# Mutating a minibinder against a DUF5069 domain-containing protein

The target is a DUF5069 domain-containing protein: MTWNDHFLKLFRRCLEAYRGGNSDFNTYYSDDDLTFLASIGYKPRELFDFVEDLADDGEPTESTALLIAAVRRDYLMVVQNNILSEYEITMDELPGKQEETDGIAYLPRIIAKAEHKLRGELDPNIMFGCGGDRNFFRRHGNIHPADFLRHVWAADGDHDHILDYVKSQPNQD

The starting binder is: MGMTESEALQILSSMVNTHQILIKKFKKASAKKKGDKKDRKYFEKKLSKNGELLAENLEIVLEQYEESQKEKKRKKQ

Predicted starting complex, target first:
């Protein structure tokens, strides 16, 4: 079974459990499920957060969740050599929601979240792709979250490249 | 909602962009480490692996896009 088929089967099973009234994601996973999630660079809550938001808010879609996971998995395999980072950035270490770069509010925060999402370094309470992130992407030309992650990866620490990418998007508001 | 053509093209373009970064790193390592075959082989392996992942990701993006188009046709019309 391909990893993407495995991801979608696991996602759908968790979604069924959530919609059936079980919001305790600690009960969702077998040892095999946890081994699979580790193999793609995911912590258990990372998958649950997408399940919860799809069920409650109708977004992100399972397709979007899959494509975000593909970027994380690629980064683990290519950049990290299948070695999971032991670092976790905490909520207190993130830039504030009101911080700006070149007049663009939220940009320092979403860059930090994307950089640490790529490395698997987000504290379990921090979701890349949360409602605030989705609002930011919508404001800036409906950026796809997986595309944002790949641009952050390509920037390789050059935040001016990311700024130029965001500025080049048509505003839809 | 499903994946648009524009979204699919943006994702595929940025996947190529990440591969171009690895090509640049390989060229830099090859130029500076003439006597260090280990580092050159290391980046060759990363390029080969990323090339396999590009092929996998291309298939995933196409499958998600095609499923989106089928759903639109079923709701048609």
């Amino acid at each position: 079974m391909t990893w993407n088929d495995h991801f979608l089967k696991l996602f759908r099973r968790c979604l069924e459990a959530y919609r059936g009234g079980n919001s305790d994601f600690n009960t969702y996973y077998s040892d095999d499920d946890l081994t699979f999630l580790a193999s793609i660079g995911y912590k258990p809550r990372e998958l649950f957060d997408f399940v919860e938001d799809l069920a409650d808010d109708g977004e992100p879609t399972e397709s979007t969740a899959l494509l975000i996971a593909a970027v994380r998995r690629d980064y683990l395999m290519v950049v990290q050599n299948n070695i999971l980072s032991e670092y976790e950035i905490t909520m207190d270490e993130l830039p504030g929601k009101q911080e700006e770069t070149d007049g663009i509010a939220y940009l320092p925060r979403i860059i930090a979240k994307a950089e640490h999402k790529l490395r698997g370094e987000l504290d379990p309470n921090i979701m890349f792709g949360c409602g605030g992130d989705r609002n930011f992407f919508r404001r800036h030309g409906n950026i796809h979250p997986a595309d944002f992650l790949r641009h952050v990866w390509a920037a390789d620490g050059d935040h001016d490249h990311i700024l130029d990418y965001v500025k080049s998007q048509p505003n839809q508001d | 909602m499903g994946m648009t053509e524009s979204e699919a093209l943006q994702i595929l373009s940025s996947m190529v962009n990440t591969h171009q970064i690895l090509i640049k790193k390989f060229k830099k390592a090859s130029a500076k480490k003439k006597g260090d075959k280990k580092d050159r082989k290391y980046f060759e392996k990363k390029l080969s692996k990323n090339g396999e992942l590009l092929a996998e990701n291309l298939e995933i993006v196409l499958e998600q896009y095609e499923e989106s188009q089928k759903e639109k046709k079923r709701k048609k019309q």

Every structure and change in binding described here is predicted by computation, not measured.

## 1. I21K and E63Q

Changing I to K at position 21 and E to Q at position 63 is predicted to be deleterious. In the binder's first helix, I21 rests against target A154; lysine keeps that contact and hydrogen bonds to the A154 backbone. In the second helix, Q63 hydrogen bonds to target N4, which glutamate only grazes. These added bonds do not explain the result, and the starting design remains the template.

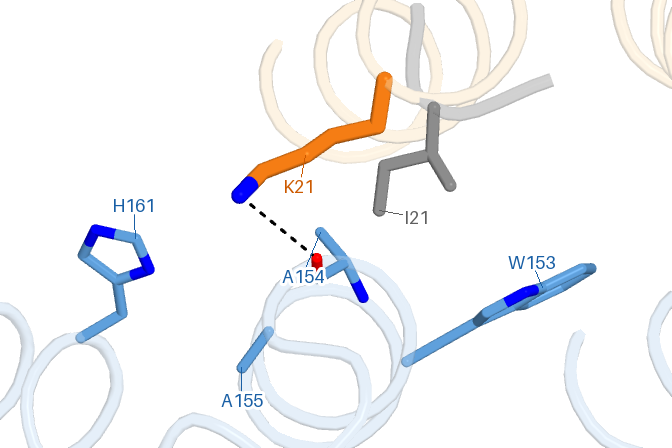
I to K at position 21 near target W153, A154, A155 and H161, with the old side chain gray, the new one orange and target residues blue. Only one of the repeated predictions is pictured each time, with dashes for its possible hydrogen bonds; some don't hold up in repeat predictions, and the text doesn't count them.

## 2. M1Q and K25V

With M to Q at position 1 and K to V at position 25, the binder is predicted to bind worse. At its N-terminal tip, Q1 settles against target T61, which methionine hardly reaches. In the first helix, K25 forms a salt bridge with target D156, whereas the short, uncharged valine finds no lasting partner. Losing that charge pair is the likelier cause.

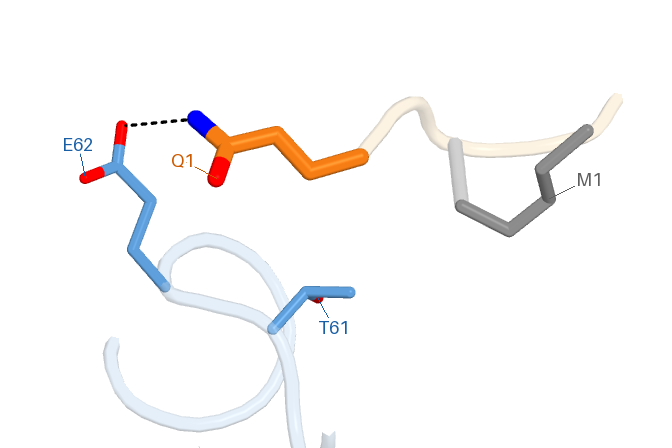
M to Q at position 1, with target T61 and E62.

## 3. M1Q and E56V

For M to Q at position 1 combined with E to V at position 56, the predicted effect is negative. The mutant cannot be placed reliably on the target, so its contacts are unknown. In the template, second-helix E56 forms a salt bridge with target R73. Valine cannot supply that charge, which may matter more than the change at the loosely attached tip.

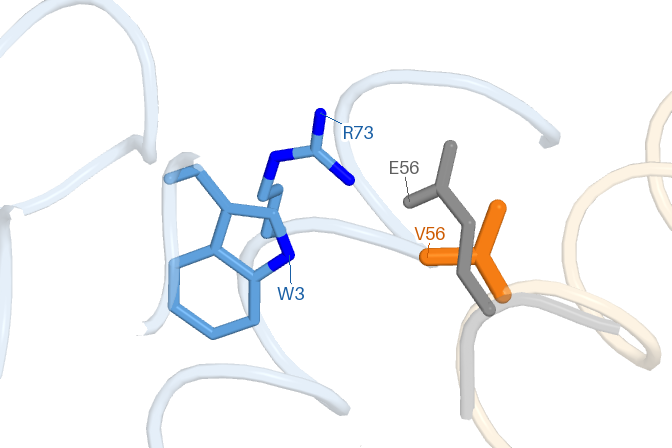
E to V at position 56, with target W3 and R73.

## 4. K25M and L53F

Replacing K with M at position 25 and L with F at position 53 is predicted to destabilize the complex greatly, and no dependable binding geometry emerges. Methionine lacks the charge that pairs K25 with target D156. Binder L53, in the second helix, lies against target D74 and M77, where an aromatic ring might be too bulky. Either mutation could be responsible.

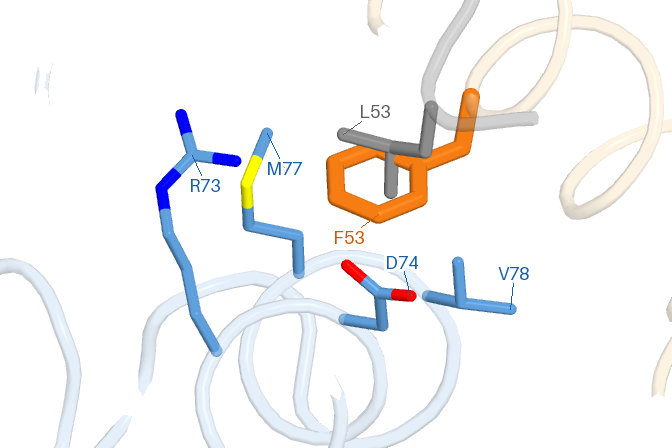
L to F at position 53, with target R73, D74, M77 and V78.

## 5. I21G and E56P

The mutant with I to G at position 21 and E to P at position 56 is far inferior by the score, and its placement is uncertain. Glycine removes the side chain that meets target A154, while proline removes the partner of target R73. Both residues also tend to destabilize helices, so the binder's own fold may suffer.

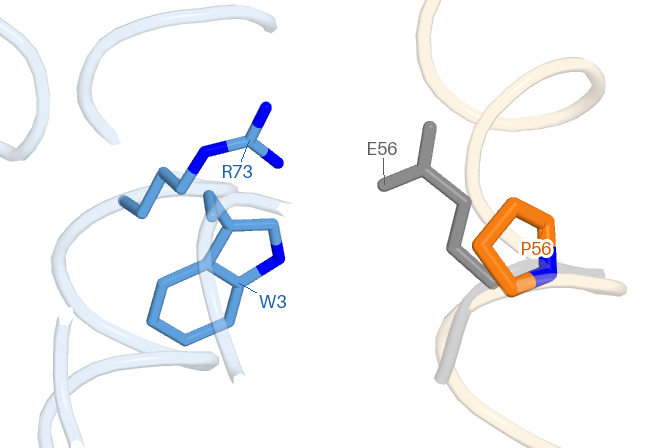
E to P at position 56, with target W3 and R73.

## 6. E7Q

On its own, E to Q at position 7 is predicted to be strongly beneficial. Early in the first helix, E7 lies against target H144. Glutamine keeps this packing and adds a hydrogen bond to the backbone of target N142. Its amide can donate to a backbone carbonyl, which a charged glutamate cannot, and that plausibly explains the gain.

Nearby, binder Q10 gains a hydrogen bond to target Q169, and binder I11 now contacts target D147. This mutant becomes the template.

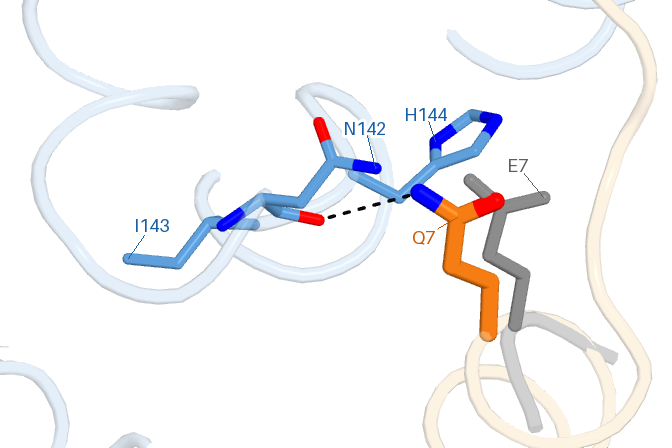
E to Q at position 7, with target N142, I143 and H144.

## 7. K46V and Q64M

Mutating K to V at position 46 and Q to M at position 64 gives a binder predicted to bind much worse, with no trustworthy model of the complex. In the template's second helix, K46 hydrogen bonds to the backbone of target V78, and Q64 hydrogen bonds to target S63 while touching L66. Neither replacement side chain can donate a hydrogen bond, so the helix may lose its hold at both sites.

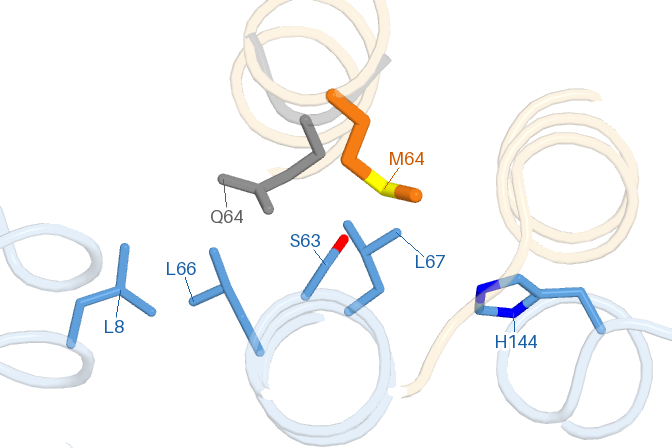
Q to M at position 64, laid onto the earlier design's pose, with target L8, S63, L66, L67 and H144.

## 8. N50K and E56D

The predicted effect of N to K at position 50 with E to D at position 56 is strongly negative, and the binding mode is unresolved. Binder N50 sits against the hydrophobic target V78, possibly an awkward place for a long, charged lysine. Aspartate keeps the charge of E56 but is shorter and may not reach target R73. The paired mutations leave both explanations open.

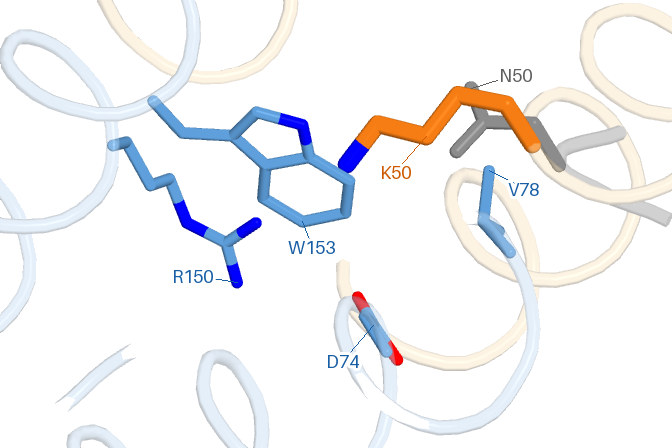
N to K at position 50, with target D74, V78, R150 and W153.

## 9. E56W and Q64H

Together, E to W at position 56 and Q to H at position 64 are predicted to be highly deleterious. There is no reliable complex to inspect. Tryptophan cannot form the salt bridge to target R73, and histidine's rigid ring may not reproduce glutamine's fit against target S63 and L66.

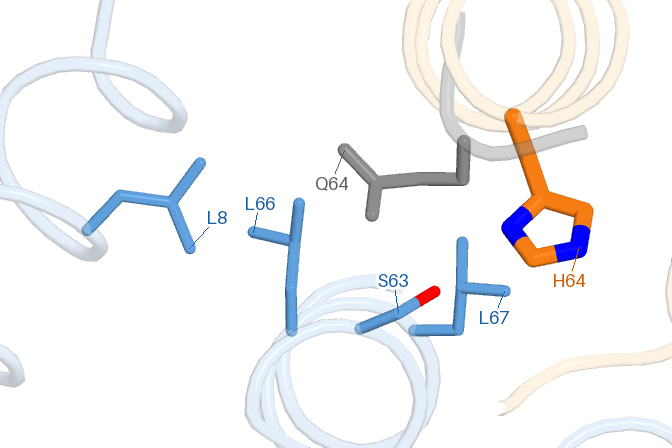
Q to H at position 64, laid onto the earlier design's pose, with target L8, S63, L66 and L67.

## 10. M1F and L53A

The combination of M to F at position 1 and L to A at position 53 is far inferior by the score. Like methionine, F1 only brushes target T61. A53 still touches target D74 but loses leucine's packing on M77, a contact that binder K49 also gives up.

Binder K46 gains packing on target V78, and binder E56 a hydrogen bond to target W3. However, the Q7 bond to target N142 and the I11 contact with target D147 disappear. The binder may have shifted at the first helix's expense.

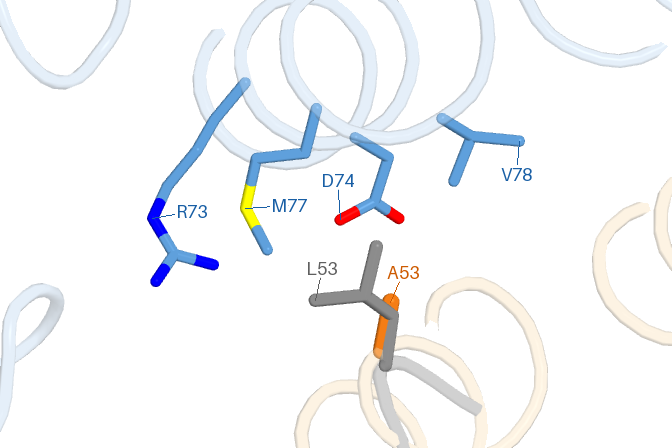
L to A at position 53, with target R73, D74, M77 and V78.

## 11. Q10S and L53S

Changing Q to S at position 10 and L to S at position 53 is predicted to stabilize the complex. In the first helix, position 10 trades its hydrogen bond with target Q169 for one with target D147. S53 replaces leucine's packing with a hydrogen bond to target D74, while binder N57 loses its own bond to that residue. Binder T18 also gains a hydrogen bond to target R150 and packing on R150 and A154.

Serine's small hydroxyl suits an aspartate partner and offers a bond that alanine cannot, although this mutant does not separate the two serines' contributions. Both are carried into the new template.

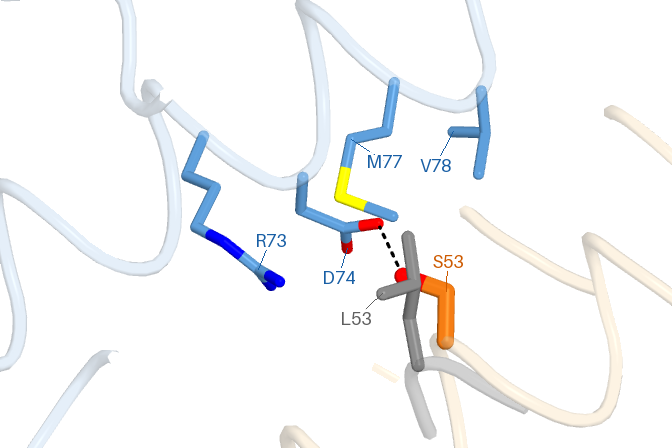
L to S at position 53, with target R73, D74, M77 and V78.

## 12. S53H

The single mutation S to H at position 53 is predicted to be deleterious. Histidine keeps the hydrogen bond to target D74 and adds packing on D74 and M77. Binder K49 and N50 gain contact with target V78, and binder K46 bonds to the backbone of target V79.

On the other helix, though, binder T18 loses its contacts with target R150 and A154. The larger ring may improve the local fit while keeping the first helix from seating as closely. The template keeps serine.

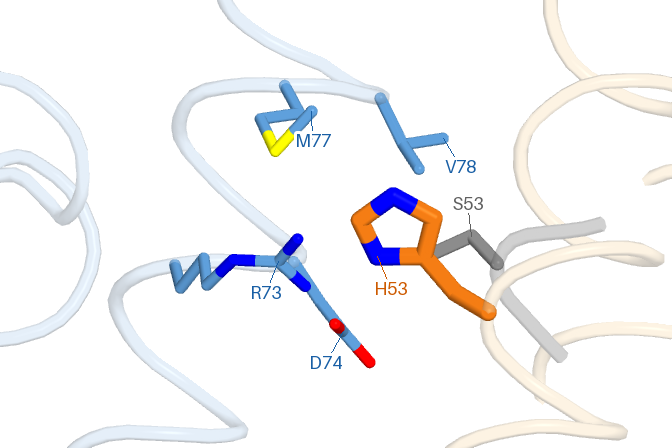
S to H at position 53, with target R73, D74, M77 and V78.

## 13. E56L and Q64M

With E to L at position 56 and Q to M at position 64, the binder is predicted to bind far worse and has no convincing placement. Leucine cannot form the salt bridge with target R73. Methionine might pack on target L66 and L67 as Q64 does, but is a poor substitute for its hydrogen bond to S63. Losing these polar contacts probably outweighs any hydrophobic gain.

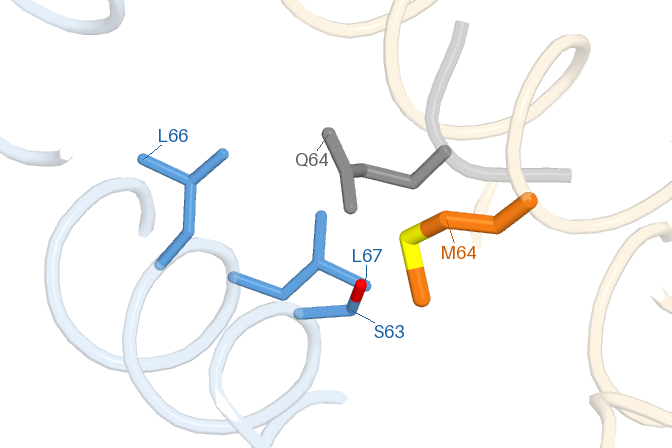
Q to M at position 64, with target S63, L66 and L67.

## 14. S10K

Swapping S to K at position 10 is predicted to be about neutral. The hydrogen bond to target D147 gives way to one with target Q169, the partner glutamine used earlier. This position seems to accept either arrangement, which hints that S53 contributed more to the gain in mutant 11. The template retains S10.

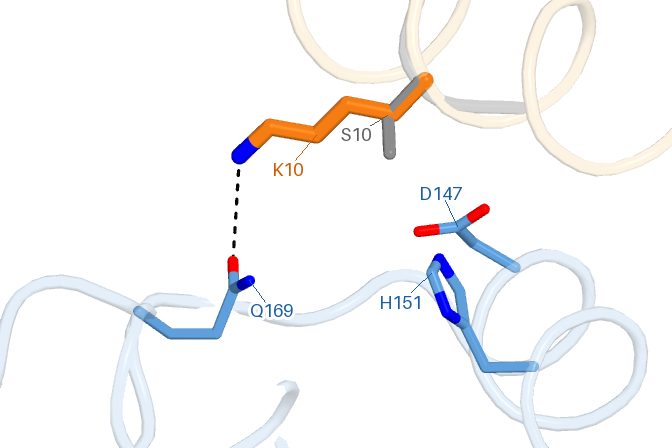
S to K at position 10, with target D147, H151 and Q169.

## 15. M15I and Q20I

For M to I at position 15 and Q to I at position 20, both in the first helix, the predicted effect is positive. I15 lies against target R150 as methionine does, and position 20 has no persistent target contact before or after. Elsewhere, binder N57 gains a hydrogen bond to R150. The more rigid I15 might help organize this area, but the contacts do not show which mutation matters. Both are kept.

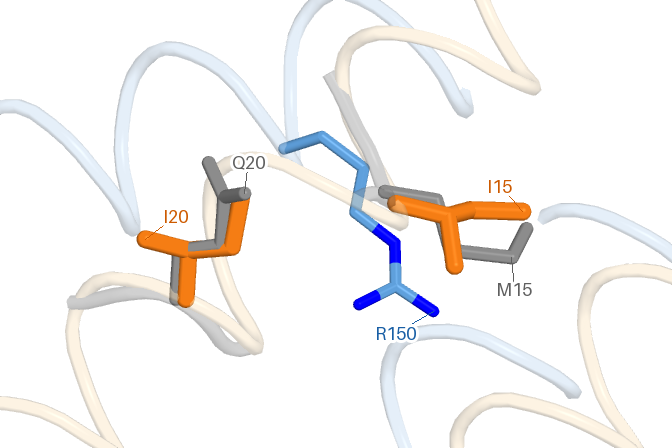
M to I at position 15 and Q to I at position 20, with target R150.

## What this target wants from a binder

Mutant 15 is the best design overall, with a confidently modelled interface, and is predicted to bind far better than the start. It carries Q7, S10, I15, I20 and S53.

Its sequence is: MGMTESQALSILSSIVNTHIILIKKFKKASAKKKGDKKDRKYFEKKLSKNGESLAENLEIVLEQYEESQKEKKRKKQ

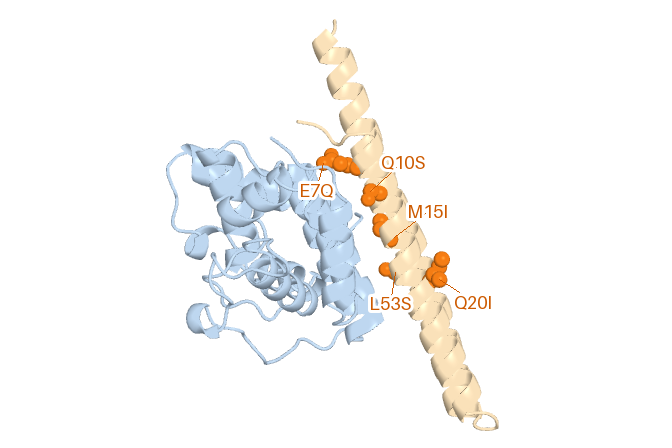
The final complex, with the target pale blue, the binder pale orange and side chains that differ from the start as orange spheres.

On the binder's first helix, the predictions most clearly favor glutamine at position 7, whose amide bonds to the target N142 backbone. Position 10 accepts serine or lysine. Binder I11 packs on target H144 and D147, S14 bonds to D147, and I15 and T18 meet R150, although positions 11, 14 and 18 are never varied. The best design also keeps hydrophobic I21 against target A154 and positively charged K25 opposite D156.

On the second helix, the predictions favor a small hydrogen bond donor at position 53, facing target D74. They also favor keeping binder K46 for the target V78 backbone, E56 for R73 and Q64 for S63. That evidence is less direct, because these positions only change alongside another mutation.

The predictions argue against removing the salt bridges, making those polar anchors hydrophobic, putting a ring at position 53, or placing glycine and proline in the helices. An extra local contact is not enough to justify a mutation, since the favored designs keep both helices seated together.